User: How can a nanobody grip a surface where small hydrophobic patches lie among many charged side chains? The site is a mostly helical face of a YezG family immunity protein from Eubacteriales.

Target: MMNDKIYQLIFDAVSDFLPEEWTDLIVYLEHGEEAYSYCFYVKTHGKYIKCFDLNIPEEKLLAAFARIEKKVSTERNKLDKCWSNMTMIIDGNGNMKTDFDYTDLSRGNYHYKKAWKKKYLV

Starting nanobody: EVQLVESGGGTVQPGGSLRLSCEVSGTTGFILLMGWDRQAPGKQRELVATIISDGTTYYADSVKGRFAISRDKDKNTVYLEMNNLKPEDTAVYYCDVITRDPSTGRLSHSWGQGTQVTVSS

In silico complex, binder last:
């Protein structure tokens, strides 16, 4: 189980980037052995917008993701079985949940990402 | 191929000071973040201090006001100045770096081997 404080750290790291009016936040945290790939989607005015399409300088997003990754990797390394993807969901009512995936993504993630988008960006 | 070389650890009395250094070499990517973690015996590894590429710093609450992180961009070196050291600061201190591959955009996280800091009378 991940430390509950990490979820607040994730939200705090991205909250300044969110548009003034938003309803849902979906965070995608993919981990490999030596590399990682993070993004988030925010629902605003009925549409999901990827973080890289929010007119935020890319370096600022990547720096925030680096702060998240430093803490997340520390907590992930404490687990007996390491997840390959974590999805953090904050809905329009303020409820938060997390889903963990253990699918082996070391050889590619194209099909995984496609299914993930269909599952979560509803 | 990223190499992190830590130095400056040692034994000091309570109230003393140490300065840790970590030189990063072998990177082909842009350095986004440099920092220090620590792990005391029987405890979980914890974040101590972080400096990111725009100069912003972050500190664990337990070290705020006593520790200062800084970076020399010309040498790819990060420093941790530790003042007013306490027995609870005793730990192995690990330097780390996060880099971005300019061709793929992928991020990588590398750690050093650690340097021992011991605070005892």
């Amino acid at each position: 189980m991940m430390n509950d404080k990490i979820y607040q750290l994730i939200f705090d790291a991205v909250s300044d980037f969110l548009p003034e009016e938003w309803t849902d936040l979906i965070v995608y945290l993919e981990h490999g052995e030596e590399a990682y790939s993070y993004c988030f989607y925010v629902k605003t005015h009925g549409k999901y917008i990827k973080c890289f399409d929010l007119n935020i300088p890319e370096e600022k997003l990547l720096a925030a993701f680096a702060r998240i990754e430093k803490k997340v990797s520390t907590e992930r390394n404490k687990l007996d079985k390491c997840w390959s993807n974590m999805t953090m969901i904050i809905d329009g009512n303020g409820n938060m949940k997390t889903d963990f995936d253990y699918t082996d993504l070391s050889r590619g993630n194209y099909h995984y990402k496609k299914a993930w988008k269909k599952k979560y960006l509803v | 191929e990223v190499q992190l070389v830590e130095s400056g650890g040692g034994t000091v009395q309570p109230g003393g000071s140490l300065r840790l250094s970590c030189e990063v070499s072998g990177t082909t990517g842009f350095i986004l973040l440099m920092g220090w973690d620590r792990q005391a015996p029987g405890k979980q590894r914890e974040l101590v201090a972080t400096i990111i590429s725009d100069g912003t710093t972050y500190y664990a609450d337990s070290v705020k006001g006593r520790f200062a992180i800084s970076r020399d961009k010309d040498k790819n070196t990060v420093y941790l100045e530790m003042n007013n050291l306490k027995p609870e600061d005793t730990a192995v201190y690990y330097c780390d770096v996060i880099t971005r591959d300019p061709s793929t955009g992928r991020l990588s996280h590398s750690w050093g081997q650690g340097t021992q800091v011991t605070v005892s009378s």

Advisor: It has to cover nonpolar surface without burying unpaired charges, and the starting nanobody has no reliably predicted pose. All structures and binding effects here are computed, not measured. Numbering runs sequentially along each chain, not by an antibody scheme.

User: Which way does binding move with the nanobody mutant I52->T + G105->Y?

Advisor: Predicted binding improves, making this the running best. A defined pose appears, with T52 in CDR2 hydrogen-bonding to target R67. In CDR3, Y105 lies against target F52, E58 and L62 and hydrogen-bonds to that glutamate. Either substitution could be responsible.

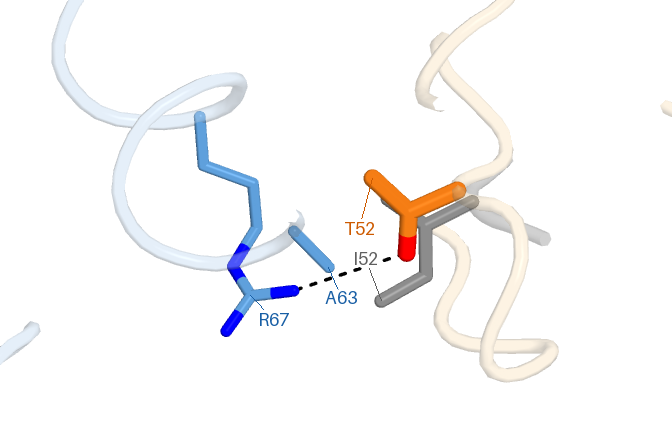
I52->T beside target A63 and R67, with the old side chain gray, the new one orange and target residues blue. Throughout, dashed lines are the polar contacts of just the one model drawn; only those that persist from model to model count as bonds in the text.

User: Would D54->Y bind more weakly than the running best, or more strongly?

Advisor: Far more weakly, the prediction says. D54 in CDR2 forms a salt bridge with target R67. Tyrosine removes the charge and adds bulk, either of which may explain why the pose becomes uncertain.

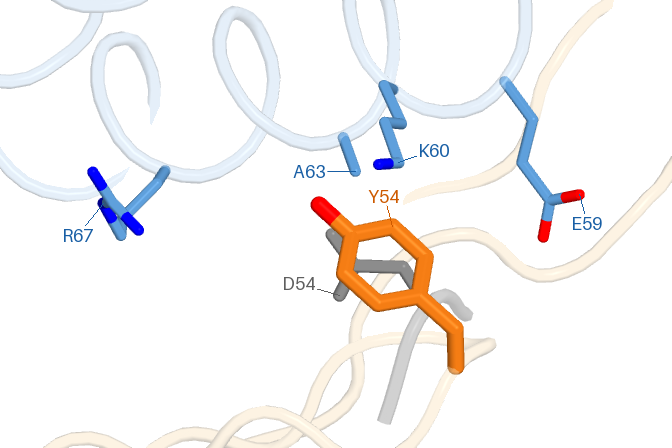
D54->Y near target E59, K60, A63 and R67.

User: Before I order D54->K + L107->Y, does it hurt binding?

Advisor: Yes, predicted binding suffers badly, and no clear pose remains. Lysine would put a positive charge near target R67. Tyrosine may also crowd the spot where binder L107, in CDR3, nestles against target Y36 and F65.

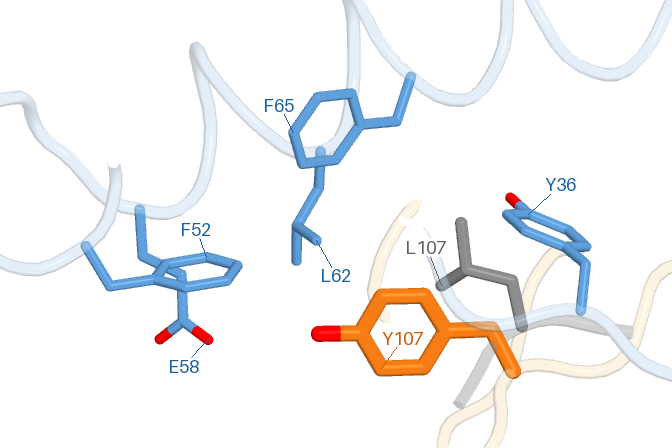
L107->Y among target Y36, F52, L62 and F65.

User: What is the direction of change for L33->Q + Y105->Q?

Advisor: Modelled binding deteriorates sharply. L33 in CDR1 rests on target A66 and R67, while binder Y105 covers the patch around target F52. Two polar glutamines plausibly undermine that packing, and the mutant has no dependable pose.

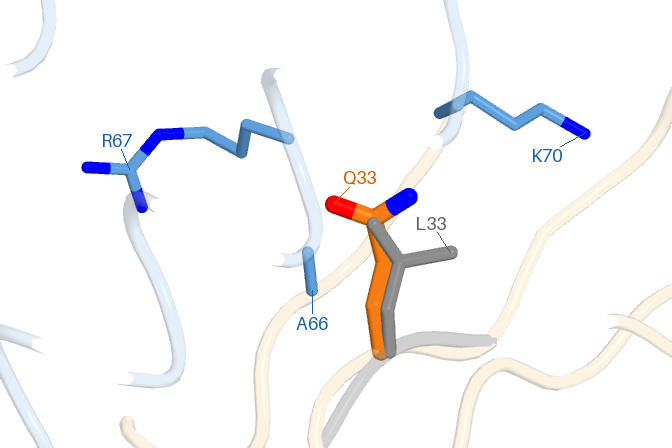
L33->Q laid onto the earlier design's pose, near target A66, R67 and K70.

User: Is D96->R weaker or stronger?

Advisor: Much weaker, by prediction. D96 in CDR3 pairs with target K70. Arginine would turn attraction into repulsion, a likely reason the nanobody no longer settles in place.

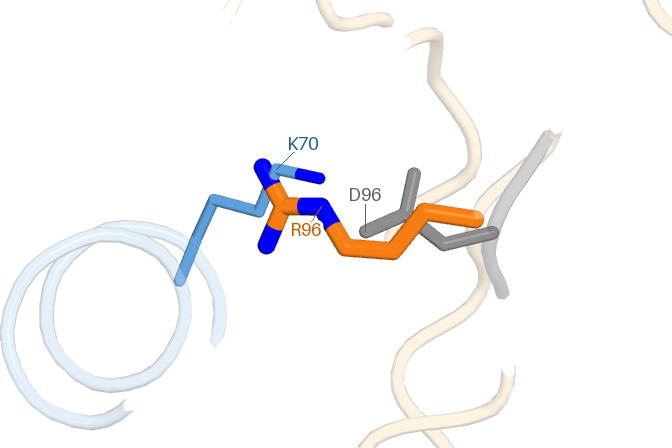
D96->R laid onto the earlier design's pose, beside target K70.

User: Does L33->W hurt binding?

Advisor: Yes, binding is expected to suffer greatly. Leucine fits against target A66 and R67, whereas tryptophan yields no convincing pose. Its rings are probably too large to sit so close to the helix.

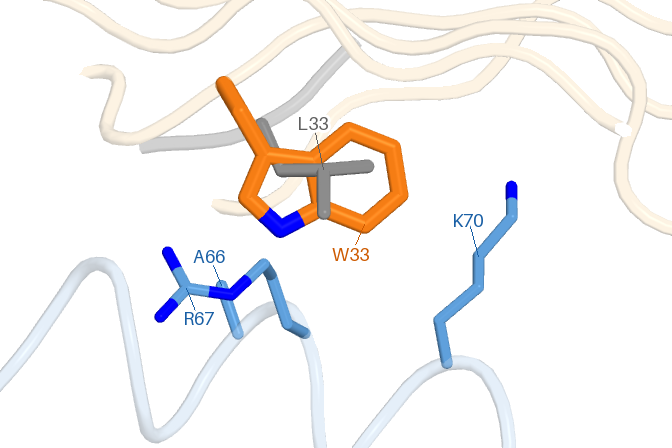
L33->W near target A66, R67 and K70.

User: Which way does T52->I + L107->V take binding?

Advisor: Downward in the prediction, with the pose unresolved. Restoring isoleucine removes the hydroxyl at a position that hydrogen-bonds to target R67, and valine has less reach toward target F65. Both could contribute.

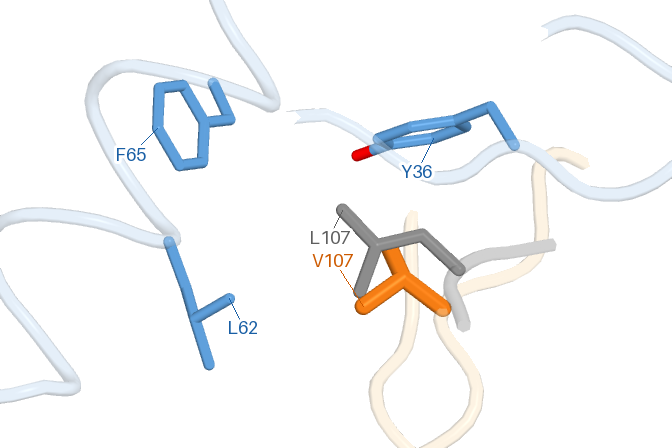
L107->V near target Y36, L62 and F65.

User: Would R106->I + H109->K be weaker or stronger?

Advisor: Weaker, as modelled. In CDR3, R106 forms a salt bridge with target E30, and H109 hydrogen-bonds to target E69. The mutant cannot be placed reliably, so whether lysine alone could replace histidine stays open.

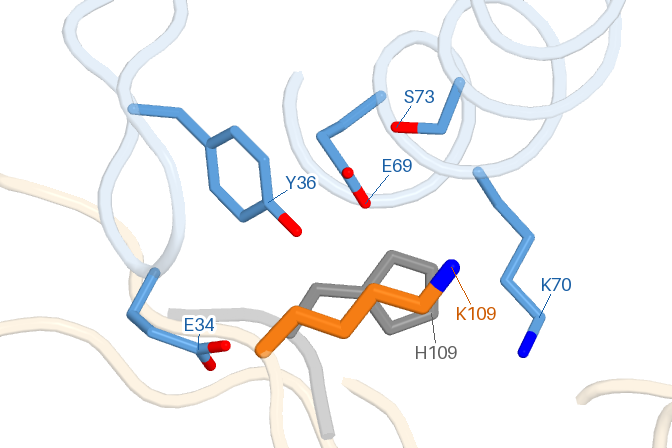
H109->K near target Y36, E69, K70 and S73.

User: Would ordering Y58->E cost me any binding?

Advisor: No, it is predicted to help greatly, and it becomes the running best. Y58 in CDR2 has no consistent partner, but glutamate forms a salt bridge with target K71, which likely drives the gain. Elsewhere, binder T56 meets target R67, and binder F30 leaves target E59.

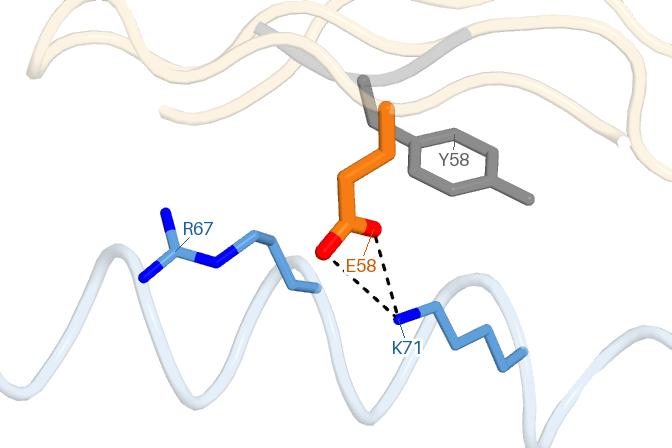
Y58->E beside target R67 and K71.

User: How does binding shift with R100->Q + S108->R?

Advisor: Computed binding improves, and both CDR3 substitutions carry forward. Q100 gives up arginine's salt bridge to target E58 but stays against target L62. Where serine only grazes the target, R108 pairs with target E34 and leans on A35. Binder L107 also reaches target E69. The new contacts may outweigh the lost bridge, though neither substitution is tested alone.

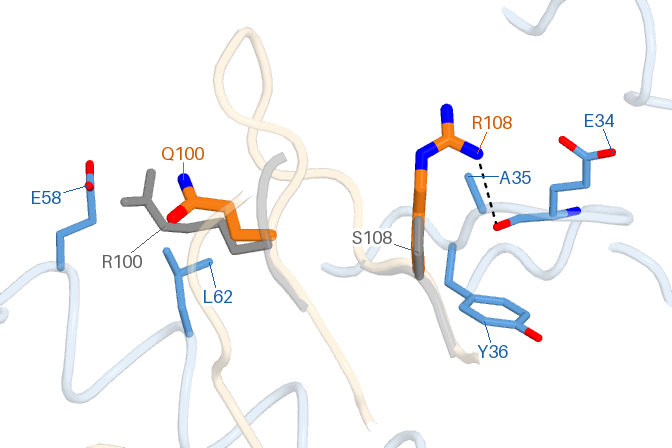
R100->Q + S108->R near target E34, A35, Y36, E58 and L62.

User: Is L33->V weaker or stronger than the running best?

Advisor: Far weaker in the prediction, with no settled pose. Valine is hydrophobic too, but shorter and branched nearer the backbone. Given the tryptophan result, target A66 and R67 seem to need leucine's particular shape.

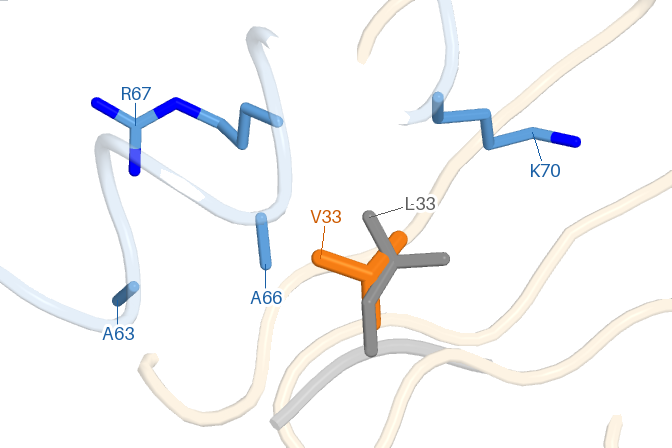
L33->V near target A63, A66, R67 and K70.

User: Does E58->Q + L107->V in the nanobody do any harm?

Advisor: Yes, predicted binding suffers. Q58 rests on target R67 but loses the salt bridge to target K71. V107 keeps its packing and backbone hydrogen bond with target Y36, yet no longer reaches F65 or E69. Nearby contacts shift too, so the cause may be shared.

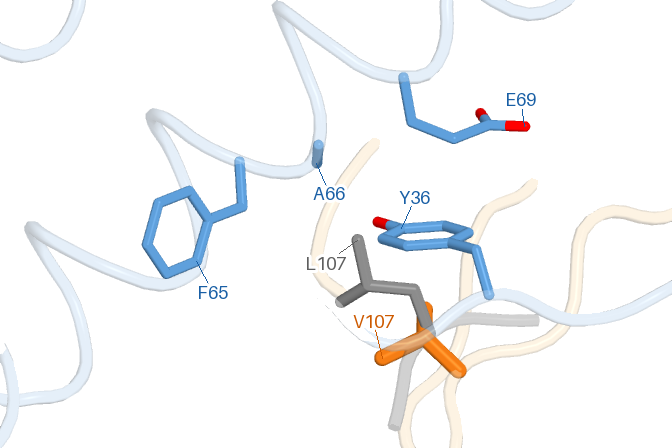
L107->V near target Y36, F65, A66 and E69.

User: Does L32->M + R108->Y move binding in either direction?

Advisor: No real change is predicted, so the running best stays. In CDR1, M32 keeps target L62 and trades A66 for E59 and A63. Y108 holds on to target A35 without the bridge to E34. Gains and losses may cancel, or both positions may be tolerant.

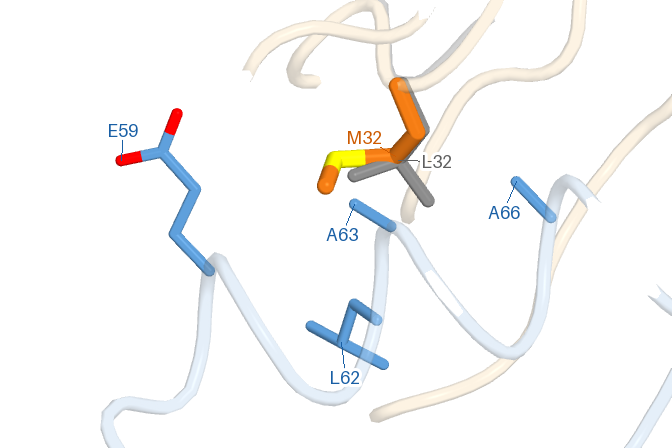
L32->M near target E59, L62, A63 and A66.

User: Would I98->T bind more weakly or more strongly?

Advisor: Much more weakly, as computed. I98 in CDR3 presses against target A66 and K70, while threonine only brushes A66. A smaller, polar side chain apparently leaves this patch poorly covered, despite a new contact between binder R106 and target S37.

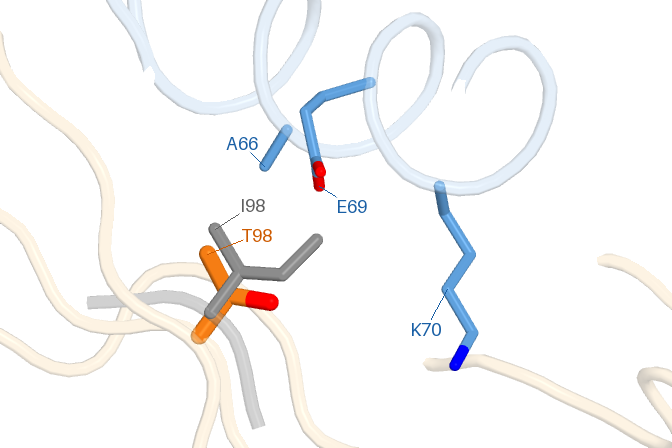
I98->T near target A66, E69 and K70.

User: Before D101->I goes on the order sheet, does it hurt?

Advisor: No, it helps predicted binding and joins the running best. D101 in CDR3 has no lasting contact, and isoleucine merely skims target A35. Binder Q100 gains a hydrogen bond to target E58, while binder Y105 loses its own, along with its contact to target L62. Binder D54 also loses its bridge to target R67. These contacts do not explain the gain.

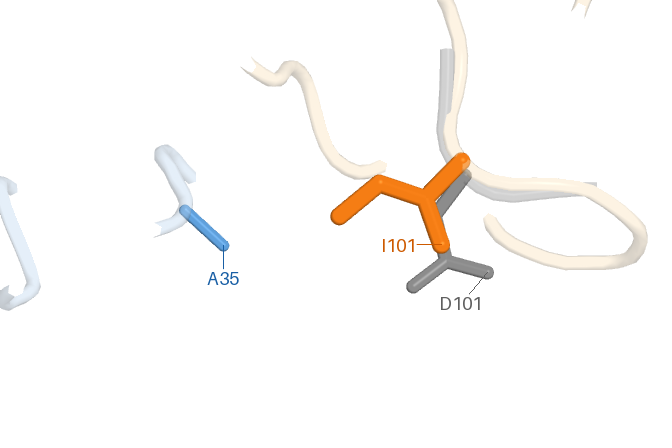
D101->I beside target A35.

User: Which direction does T56->N take binding?

Advisor: Neither, according to the prediction, so it is not kept. T56 in CDR2 now has no stable contact, and asparagine scarcely reaches target R67, suggesting a peripheral position. Binder L32 loses touch with target A66.

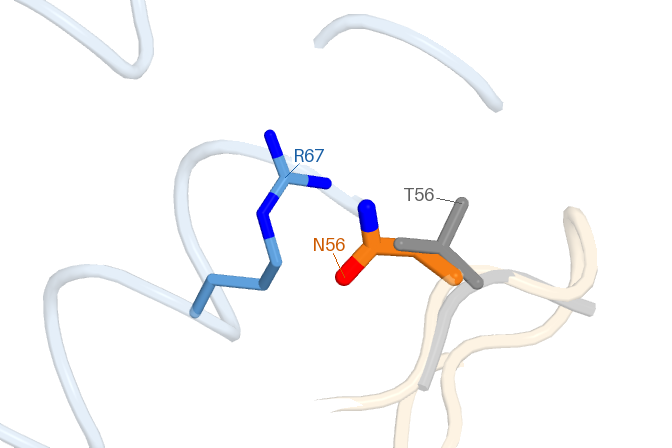
T56->N beside target R67.

User: Which design is best overall?

Advisor: The one carrying I52->T + Y58->E + R100->Q + D101->I + G105->Y + S108->R. It has a confidently modelled interface and far better predicted binding than the start.

Its sequence: EVQLVESGGGTVQPGGSLRLSCEVSGTTGFILLMGWDRQAPGKQRELVATITSDGTTEYADSVKGRFAISRDKDKNTVYLEMNNLKPEDTAVYYCDVITQIPSTYRLRHSWGQGTQVTVSS

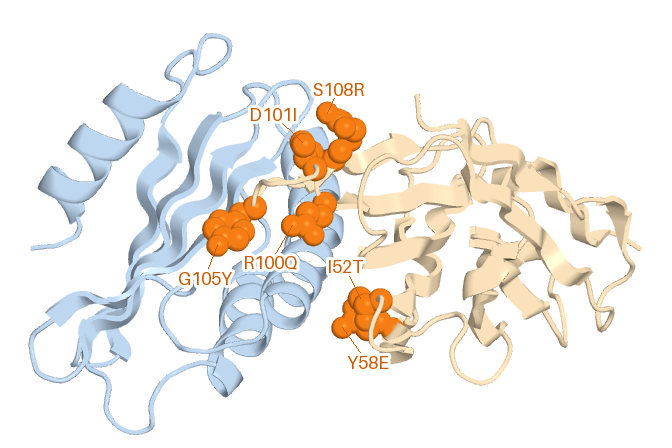
The final complex, with the target pale blue, the binder pale orange and side chains that differ from the start as orange spheres.

User: What does this target want from a binder?

Advisor: The predictions favor acidic side chains facing the target's lysines: binder D96 and framework D37 at K70, and binder E58 at K71. Beside these, they favor closely fitted aliphatic side chains, binder L33 and I98, over target A66.

The favored design also sets binder T52 against target R67, Y105 against target F52, and H109 against target E69. Binder L107 covers target Y36 and F65 and hydrogen-bonds to the Y36 backbone. Support for these four comes only from paired substitutions.

The predictions argue against reversing the charge of binder D96, resizing L33, or making I98 small and polar. They also favor keeping binder D54, even though its salt bridge is absent from the final model.